The binder covered a patch of short helical stretches and loops on a histidine kinase-like protein from Saccharothrix. Leucines, valines and an isoleucine gave this surface a greasy character, with glycines and a few charged residues among them.

The target sequence: MYSERHPRDPARGHDTVVLVMEDHDCPPGPEVASWLRNRVDGRSDRDALRVGVVVGELLDNAWRHGGPPYVLELTTDAWTGTVTVRVRDHTPRHAARWRLGAGLLIVDGLVEQWGVVSAAANTTVWAKVRFDD

The starting binder, a nanobody: QVQLQESGGGLVQPGGSLRLSCAASGSTSSIILMGWYRQAPGKQRELVAAISSKGNTYYADSVKGRFTISRDNAKNTVYLQMNSLKPEDTAVYYCTARTVSDFEDYWGQGTQVTVSS

The predicted pose of the binder on its target:
């Protein structure tokens, strides 16, 4: 009897971890860095640094331009050797005029793919980091 | 290591134009962002324009529509075309680059731009 999940099953092909930040009073910092270190522990120093920079820039964008709760998601795809970083903020007004800021230009130069998904009550910025190894 | 060499600054009348150049050498394949900062006397250094390795750009609100950043990938050179110059644009302009390998900011020596009657 075959009990393993298929490759299209998220639990088999992907590993998603989530950090929810309910509070606007503190900019994202040491707690996020500690959480992130535990999730990139098996990566090269360079790949860990790249992920950390992407996370930092996306969170800073969310902090400056949106409101809590902030939701950070990391989805690792072992088959493609990638991690997708998603940061969602909760923007109470329409954010249809989103534009590329100075901080996100760093992400634009660092990753092959990134984008913005806007909804009525939230905005998600995502970026896909491909590991060198 | 990345070295940056700026050129093209000078004295110009209001409404005039200048083109700044910044040539990068060394470990240039690791550069993810190049750009221009400026610093006027008594003011903080401010980001004026930047361009990613993919060619996407950022401009400070104070220069939008007047300044254009571009790059020549074959020469590892970025340009800042500055049109409709105002006295408020008077500053030392610094080229900068950021690399993926060490996330260091590299800086040129600066070039003076003076907009005066």
């Amino acid at each position: 009897m075959y009990s393993e999940r298929h490759p299209r099953d998220p639990a088999r092909g992907h590993d998603t971890v989530v950090l929810v930040m309910e509070d606007h009073d503190c900019p994202p910092g040491p707690e996020v860095a500690s959480w992130l270190r535990n999730r990139v522990d098996g990566r090269s120093d360079r790949d860990a640094l790249r992920v950390g920079v992407v996370v930092g820039e996306l969170l800073d964008n969310a902090w400056r331009h949106g409101g809590p709760p902030y939701v950070l998601e990391l989805t690792t795809d072992a088959w493609t050797g990638t991690v997708t970083v998603r940061v969602r903020d909760h923007t109470p007004r329409h954010a249809a005029r989103w534009r590329l800021g100075a901080g996100l230009l760093i992400v634009d130069g660092l990753v092959e793919q990134w984008g913005v998904v806007s909804a009525a009550a939230n905005t998600t910025v995502w970026a896909k980091v491909r590991f060198d190894d | 290591q990345v070295q940056l060499q700026e050129s093209g600054g000078g004295l110009v009348q209001p409404g005039g134009s200048l083109r700044l150049s910044c040539a990068a050498s060394g470990s240039t394949s690791s550069i993810i962002l190049m750009g221009w900062y400026r610093q006027a006397p008594g003011k903080q250094r401010e980001l004026v324009a930047a361009i990613s390795s993919k060619g996407n750009t950022y401009y400070a609100d104070s220069v939008k529509g007047r300044f254009t950043i571009s790059r020549d990938n074959a020469k590892n050179t970025v340009y800042l075309q500055m049109n409709s110059l105002k006295p408020e644009d008077t500053a030392v302009y610094y080229c900068t680059a950021r690399t993926v390998s060490d996330f260091e900011d590299y800086w040129g020596q600066g070039t003076q731009v003076t907009v005066s009657s």

None of these binders was made or tested, so every structure and binding effect here is a computed prediction. Residues are numbered sequentially along each chain, without an antibody numbering scheme. Each mutant was built on the best design so far, called the parent.

The first mutant combined Y58I in the binder's CDR2 loop with F103Y in CDR3. Tyr58 had rested on the target's Gly101 and Ala102, and Phe103 on its Leu49, Val53 and Leu110. Predicted binding rose, and both mutations were kept. Ile58 held the old contacts and added target Leu100 and Leu105, while Tyr103 stayed on Val53 and hydrogen-bonded to target Glu57. A branched aliphatic side chain may have nestled among the leucines better than a flat ring, though either mutation could have supplied the gain.

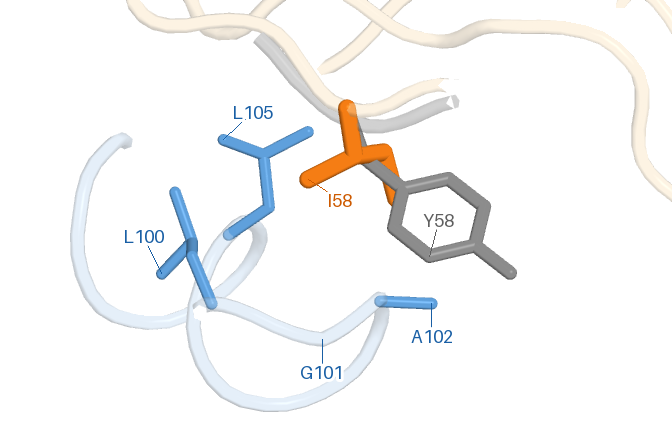
Y58I beside target Leu100, Gly101, Ala102 and Leu105, with the old side chain in gray, the new one in orange and target residues in blue. The close-ups each come from a single predicted structure, whose polar contacts are dashed; the description keeps to bonds found in a majority of the models.

Next came S53I and K54S in CDR2. Ser53 had only grazed target Gly109, but Lys54 had hydrogen-bonded to the backbone of target Asp108, Val111 and Glu112. The pair greatly weakened predicted binding, and the parent stayed. The mutant had no reliable placement on the target. Lysine's long, positively charged side chain suits exposed backbone carbonyls, and serine was probably too short to reach them.

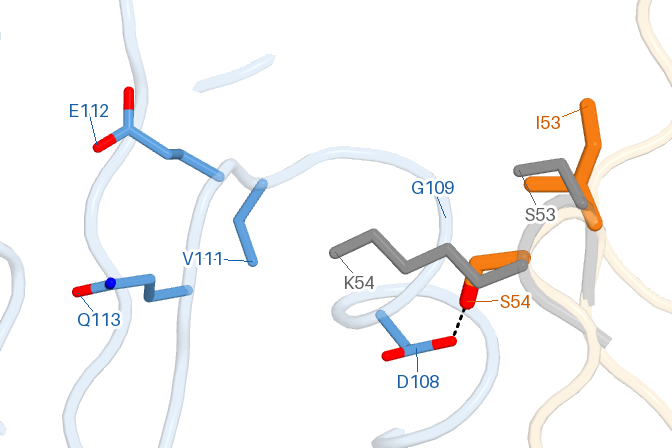
K54S and S53I near target Asp108, Gly109, Val111 and Glu112.

A50Y and Y103H changed a CDR2 alanine that had brushed target Leu105 and the CDR3 tyrosine that had met target Val53 and Glu57. The computed result was a large loss of binding relative to the parent, and both were discarded. No trustworthy pose emerged. Tyrosine may have been too bulky for the alanine's space, or histidine too polar for the surface around Val53.

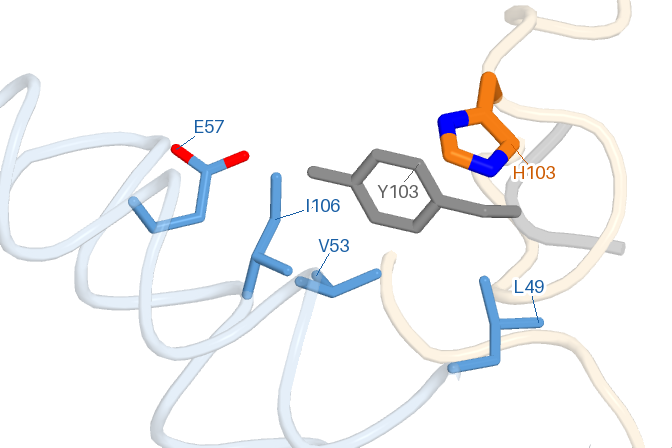
Y103H with target Leu49, Val53, Glu57 and Ile106.

I51Q in CDR2 and S101D in CDR3 altered two marginal contacts, Ile51 with target Leu105 and Ser101 with target Arg46. Carrying both, the binder improved in predicted binding and became the parent. Gln51 remained marginal, but Asp101 formed a salt bridge with Arg46. That charge pair was the likeliest explanation, although it was never tried alone. Elsewhere, the binder's Lys54 lost its hydrogen bond to the backbone of target Glu112.

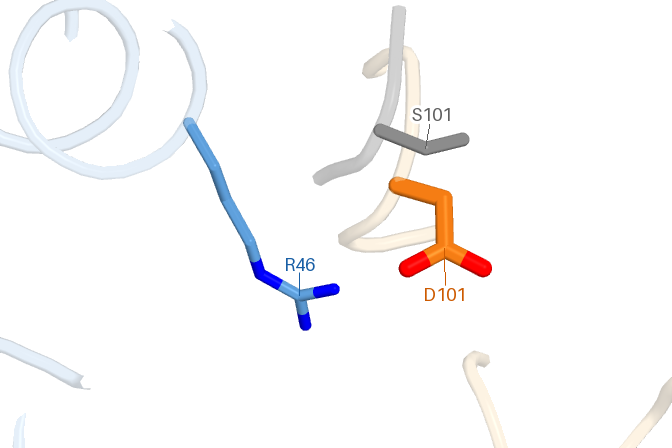
S101D and target Arg46.

R98H and Y103I both fell in CDR3. Arg98 had skimmed target Ile106, while Tyr103 in this parent lay against target Leu49 and Val53, without its earlier hydrogen bond. Modelled binding dropped sharply, so neither was kept. His98 sat more firmly on Ile106, and Ile103 retained only Leu49. Losing the ring's reach to Val53, or the arginine's charge, may have outweighed the closer contact.

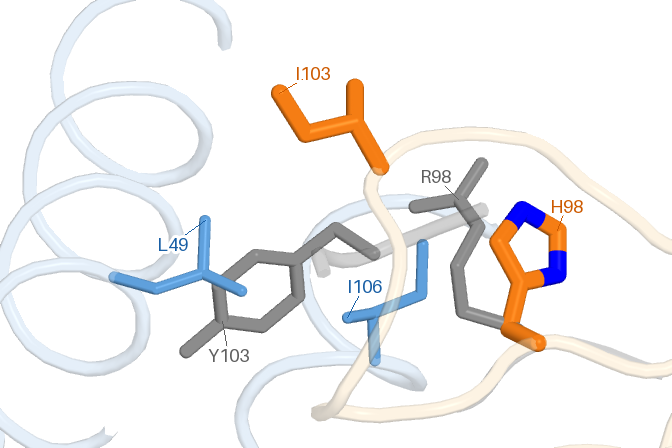
Y103I and R98H near target Leu49 and Ile106, with the old binder laid onto the new pose.

S53E and R98N replaced binder residues that had lightly touched target Gly109 and Ile106, respectively. Their effect was to weaken predicted binding severely, and the parent stood. There was no dependable pose to inspect. Glutamate would have brought negative charge near the target's acidic Asp108 and Glu112, a plausible penalty, but removing Arg98 could also have mattered.

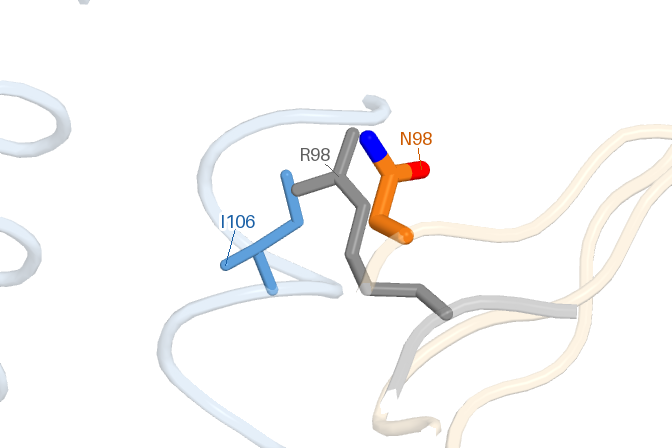
R98N beside target Ile106.

L33V shortened a CDR1 leucine that had leaned on target Leu105. The result was a predicted gain in binding over the parent, and the mutation was carried forward. Val33 touched target Ile106 as well as Leu105. As a lone mutation, it earned the credit outright, and its compact shape probably let it settle against both hydrophobic side chains.

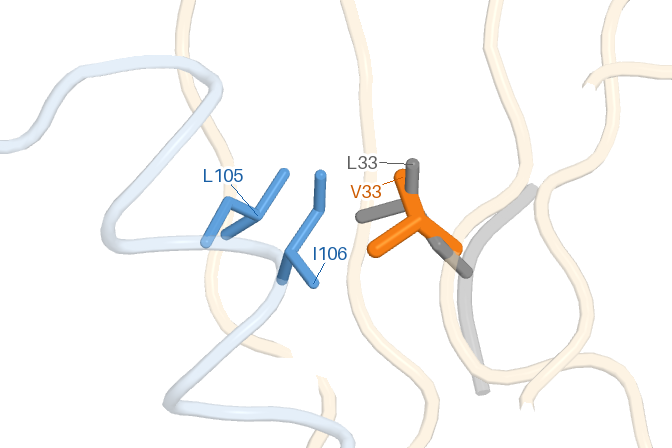
L33V with target Leu105 and Ile106.

V33I, Q51I and I58F arrived together. Val33 had contacted target Leu105 and Ile106, Gln51 had grazed Leu105, and Ile58 had spanned target Leu100, Gly101, Ala102 and Leu105. With these mutations the binder was impaired in predicted binding, and it was set aside. Ile33 lost Ile106, Phe58 lost both leucines, and Ile51 stayed peripheral. The poorer hydrophobic fit seemed to cost more than the binder's Lys54 recovered by bonding again to the backbone of target Glu112.

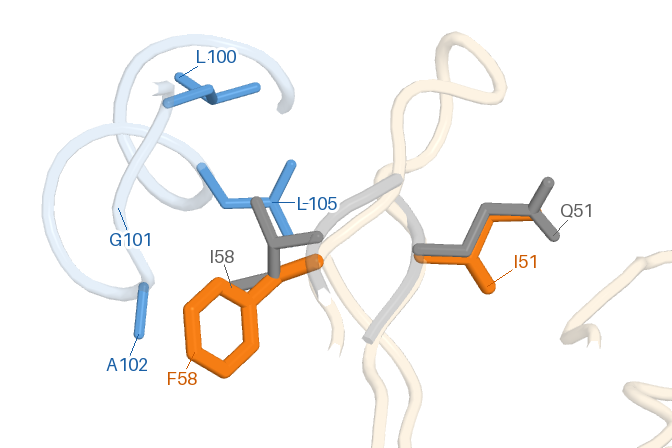
I58F and Q51I near target Leu100, Gly101, Ala102 and Leu105.

T28V, S53R and V100T put a mutation in each CDR. Thr28 had made no lasting contact, Ser53 had brushed target Gly109, and Val100 had rested on target Leu110. Binding rose in the model, and this mutant became the parent. Arg53 lay against Gly109 and hydrogen-bonded to its backbone. Its neighbour Lys54 gained a salt bridge with target Asp108, along with packing and a backbone hydrogen bond at target Glu112. Meanwhile Val28 made no steady contact, Thr100 scarcely reached Leu110, and the binder's Asp101 lost its bridge to target Arg46. The richer CDR2 network probably paid for those losses, though no single mutation was isolated.

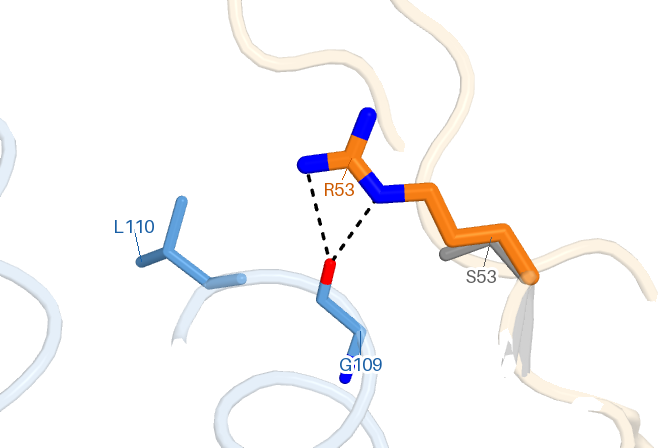
S53R beside target Gly109 and Leu110.

I32V and K54L changed a CDR1 isoleucine that had sat on target Gly109 and the lysine that had engaged target Asp108, Val111 and Glu112. Together they made predicted binding much weaker, and were dropped. No convincing pose was found. Leucine's side chain offers neither charge nor hydrogen bonds, so the lysine's loss was again a likely cause, with the trimmed isoleucine a possible contributor.

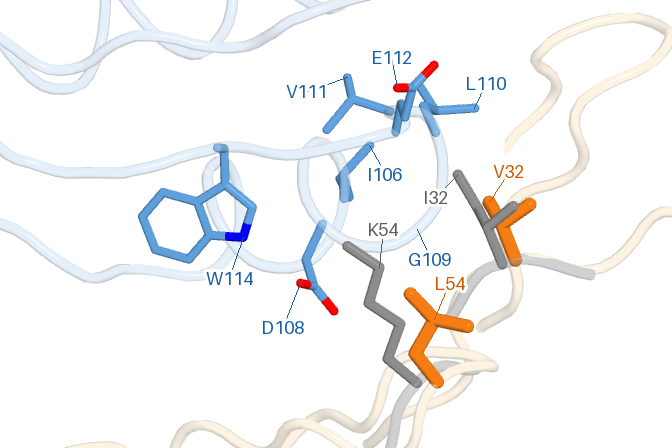
K54L and I32V with target Asp108, Gly109, Val111 and Glu112.

A50G, S52D and N56S all lay in CDR2. Ala50 had just reached target Leu105, while Ser52 had touched that leucine and, like Asn56, hydrogen-bonded to target Asp108. The outcome was a heavy loss in computed binding, leaving the parent in place. The mutant could not be positioned reliably. Aspartate at binder position 52 would have faced another aspartate, and the shorter serine at 56 might have fallen short of its partner.

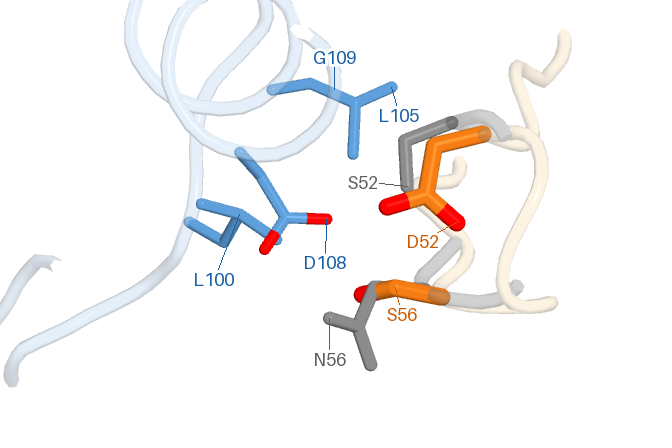
S52D and N56S near target Leu105 and Asp108, with the mutant laid onto the parent's pose.

A50F and S52W put large rings where the binder's Ala50 had skimmed target Leu105 and its Ser52 had tucked against Leu105 and Asp108. Carrying them, the binder was badly impaired in predicted binding, and neither was retained. Its pose was uncertain, but crowding was a reasonable guess, since both original side chains were small and already within reach of the target.

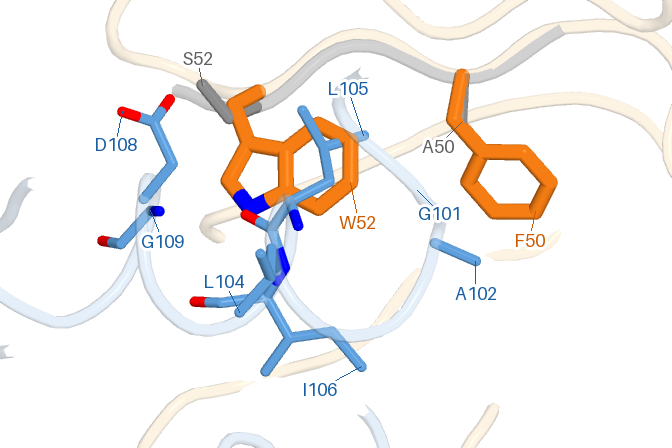
S52W and A50F near target Leu105, Ile106 and Asp108, with the mutant laid onto the parent's pose.

S52I changed only the serine that had touched target Leu105 and hydrogen-bonded to Asp108. Predicted binding fell steeply, and the parent was kept. Again no credible pose appeared, and this time the change at binder position 52 was enough by itself. Together with the aspartate and tryptophan mutants, this suggested a site suited to a small hydrogen-bond donor.

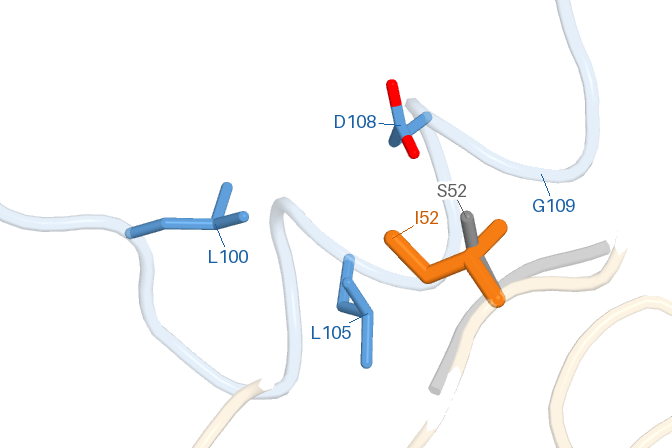
S52I near target Leu100, Leu105, Asp108 and Gly109, with the mutant laid onto the parent's pose.

V33Y and R98V replaced the valine that had lain on target Leu105 and Ile106 and the arginine that had grazed target Glu57 and Ile106. They weakened modelled binding and were not carried forward. Tyr33 kept the valine's contacts and added target Ala102, while Val98 only brushed Ile106. The contacts did not clearly explain the loss, though removing a positive charge near Glu57 may have played a part.

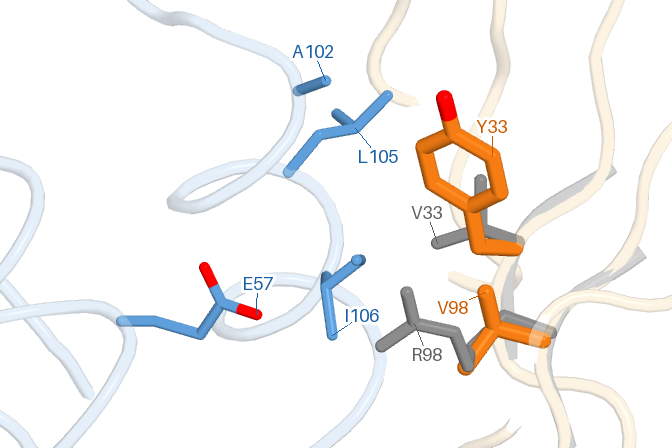
V33Y and R98V with target Glu57, Ala102, Leu105 and Ile106.

V33L and I58Y restored two starting residues. Val33 had covered target Leu105 and Ile106, and Ile58 the target's Leu100, Gly101, Ala102 and Leu105. The result was a large predicted loss of binding against the parent, which stayed. No reliable pose was obtained. The direction agreed with the earlier gains at these positions, but the contacts did not explain the severity, since both residues had touched the target in the starting design.

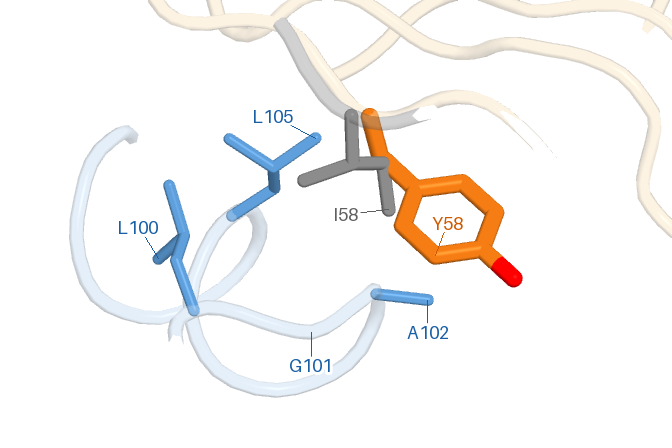
I58Y beside target Leu100, Gly101, Ala102 and Leu105.

I32R and R98N exchanged the isoleucine that had rested on target Gly109 and the arginine at the edge of target Glu57 and Ile106. With this pair the binder was far poorer in predicted binding, and both were rejected. The model gave no dependable placement. A long, charged side chain may have fitted badly over the glycine, but every mutant lacking Arg98 had fared poorly, so the blame could not be assigned.

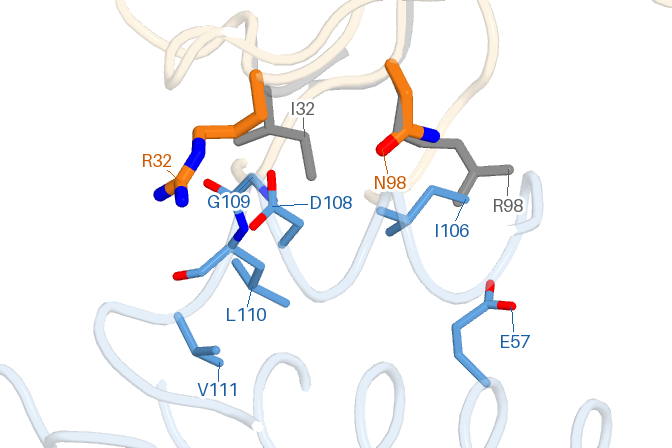
I32R and R98N near target Glu57, Ile106 and Gly109, with the mutant laid onto the parent's pose.

The best design overall carried T28V, L33V, I51Q, S53R, Y58I, V100T, S101D and F103Y. It was predicted to bind far better than the starting nanobody, and its interface was modelled with confidence.

Its sequence: QVQLQESGGGLVQPGGSLRLSCAASGSVSSIIVMGWYRQAPGKQRELVAAQSRKGNTIYADSVKGRFTISRDNAKNTVYLQMNSLKPEDTAVYYCTARTTDDYEDYWGQGTQVTVSS

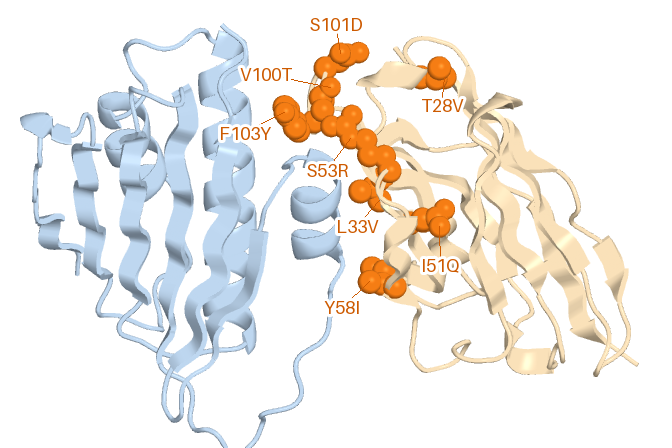
The whole final complex, with the target in pale blue, the binder in pale orange and the side chains that differ from the start as orange spheres.

The predictions favored a binder whose CDR2 surrounded target Asp108 and the nearby backbone with hydrogen-bond donors and positive charge. That meant a small serine at binder position 52, asparagine at 56, lysine at 54 for the salt bridge and backbone bonds, and arginine at 53 against target Gly109. Of these, only Ser52 was examined by a lone mutation.

Beside that polar cluster, they favored branched aliphatic side chains on the binder: Val33 on target Leu105 and Ile106, Ile58 between target Leu100 and Leu105, and Ile32 over target Gly109. An aromatic Tyr103 covered the target's Leu49, Val53 and Leu110, and the binder's framework Asp61 paired with target Arg99. The hydrogen bond to target Glu57 and the salt bridge to target Arg46 came and went, so neither looked essential.

The predictions argued against bulk at binder positions 50 and 52, acidic residues facing target Asp108, rings at binder position 58, and side chains larger than valine at 33. They also favored leaving the binder's Lys54 and Arg98 in place, though most of these cautions came from mutants with several changes at once.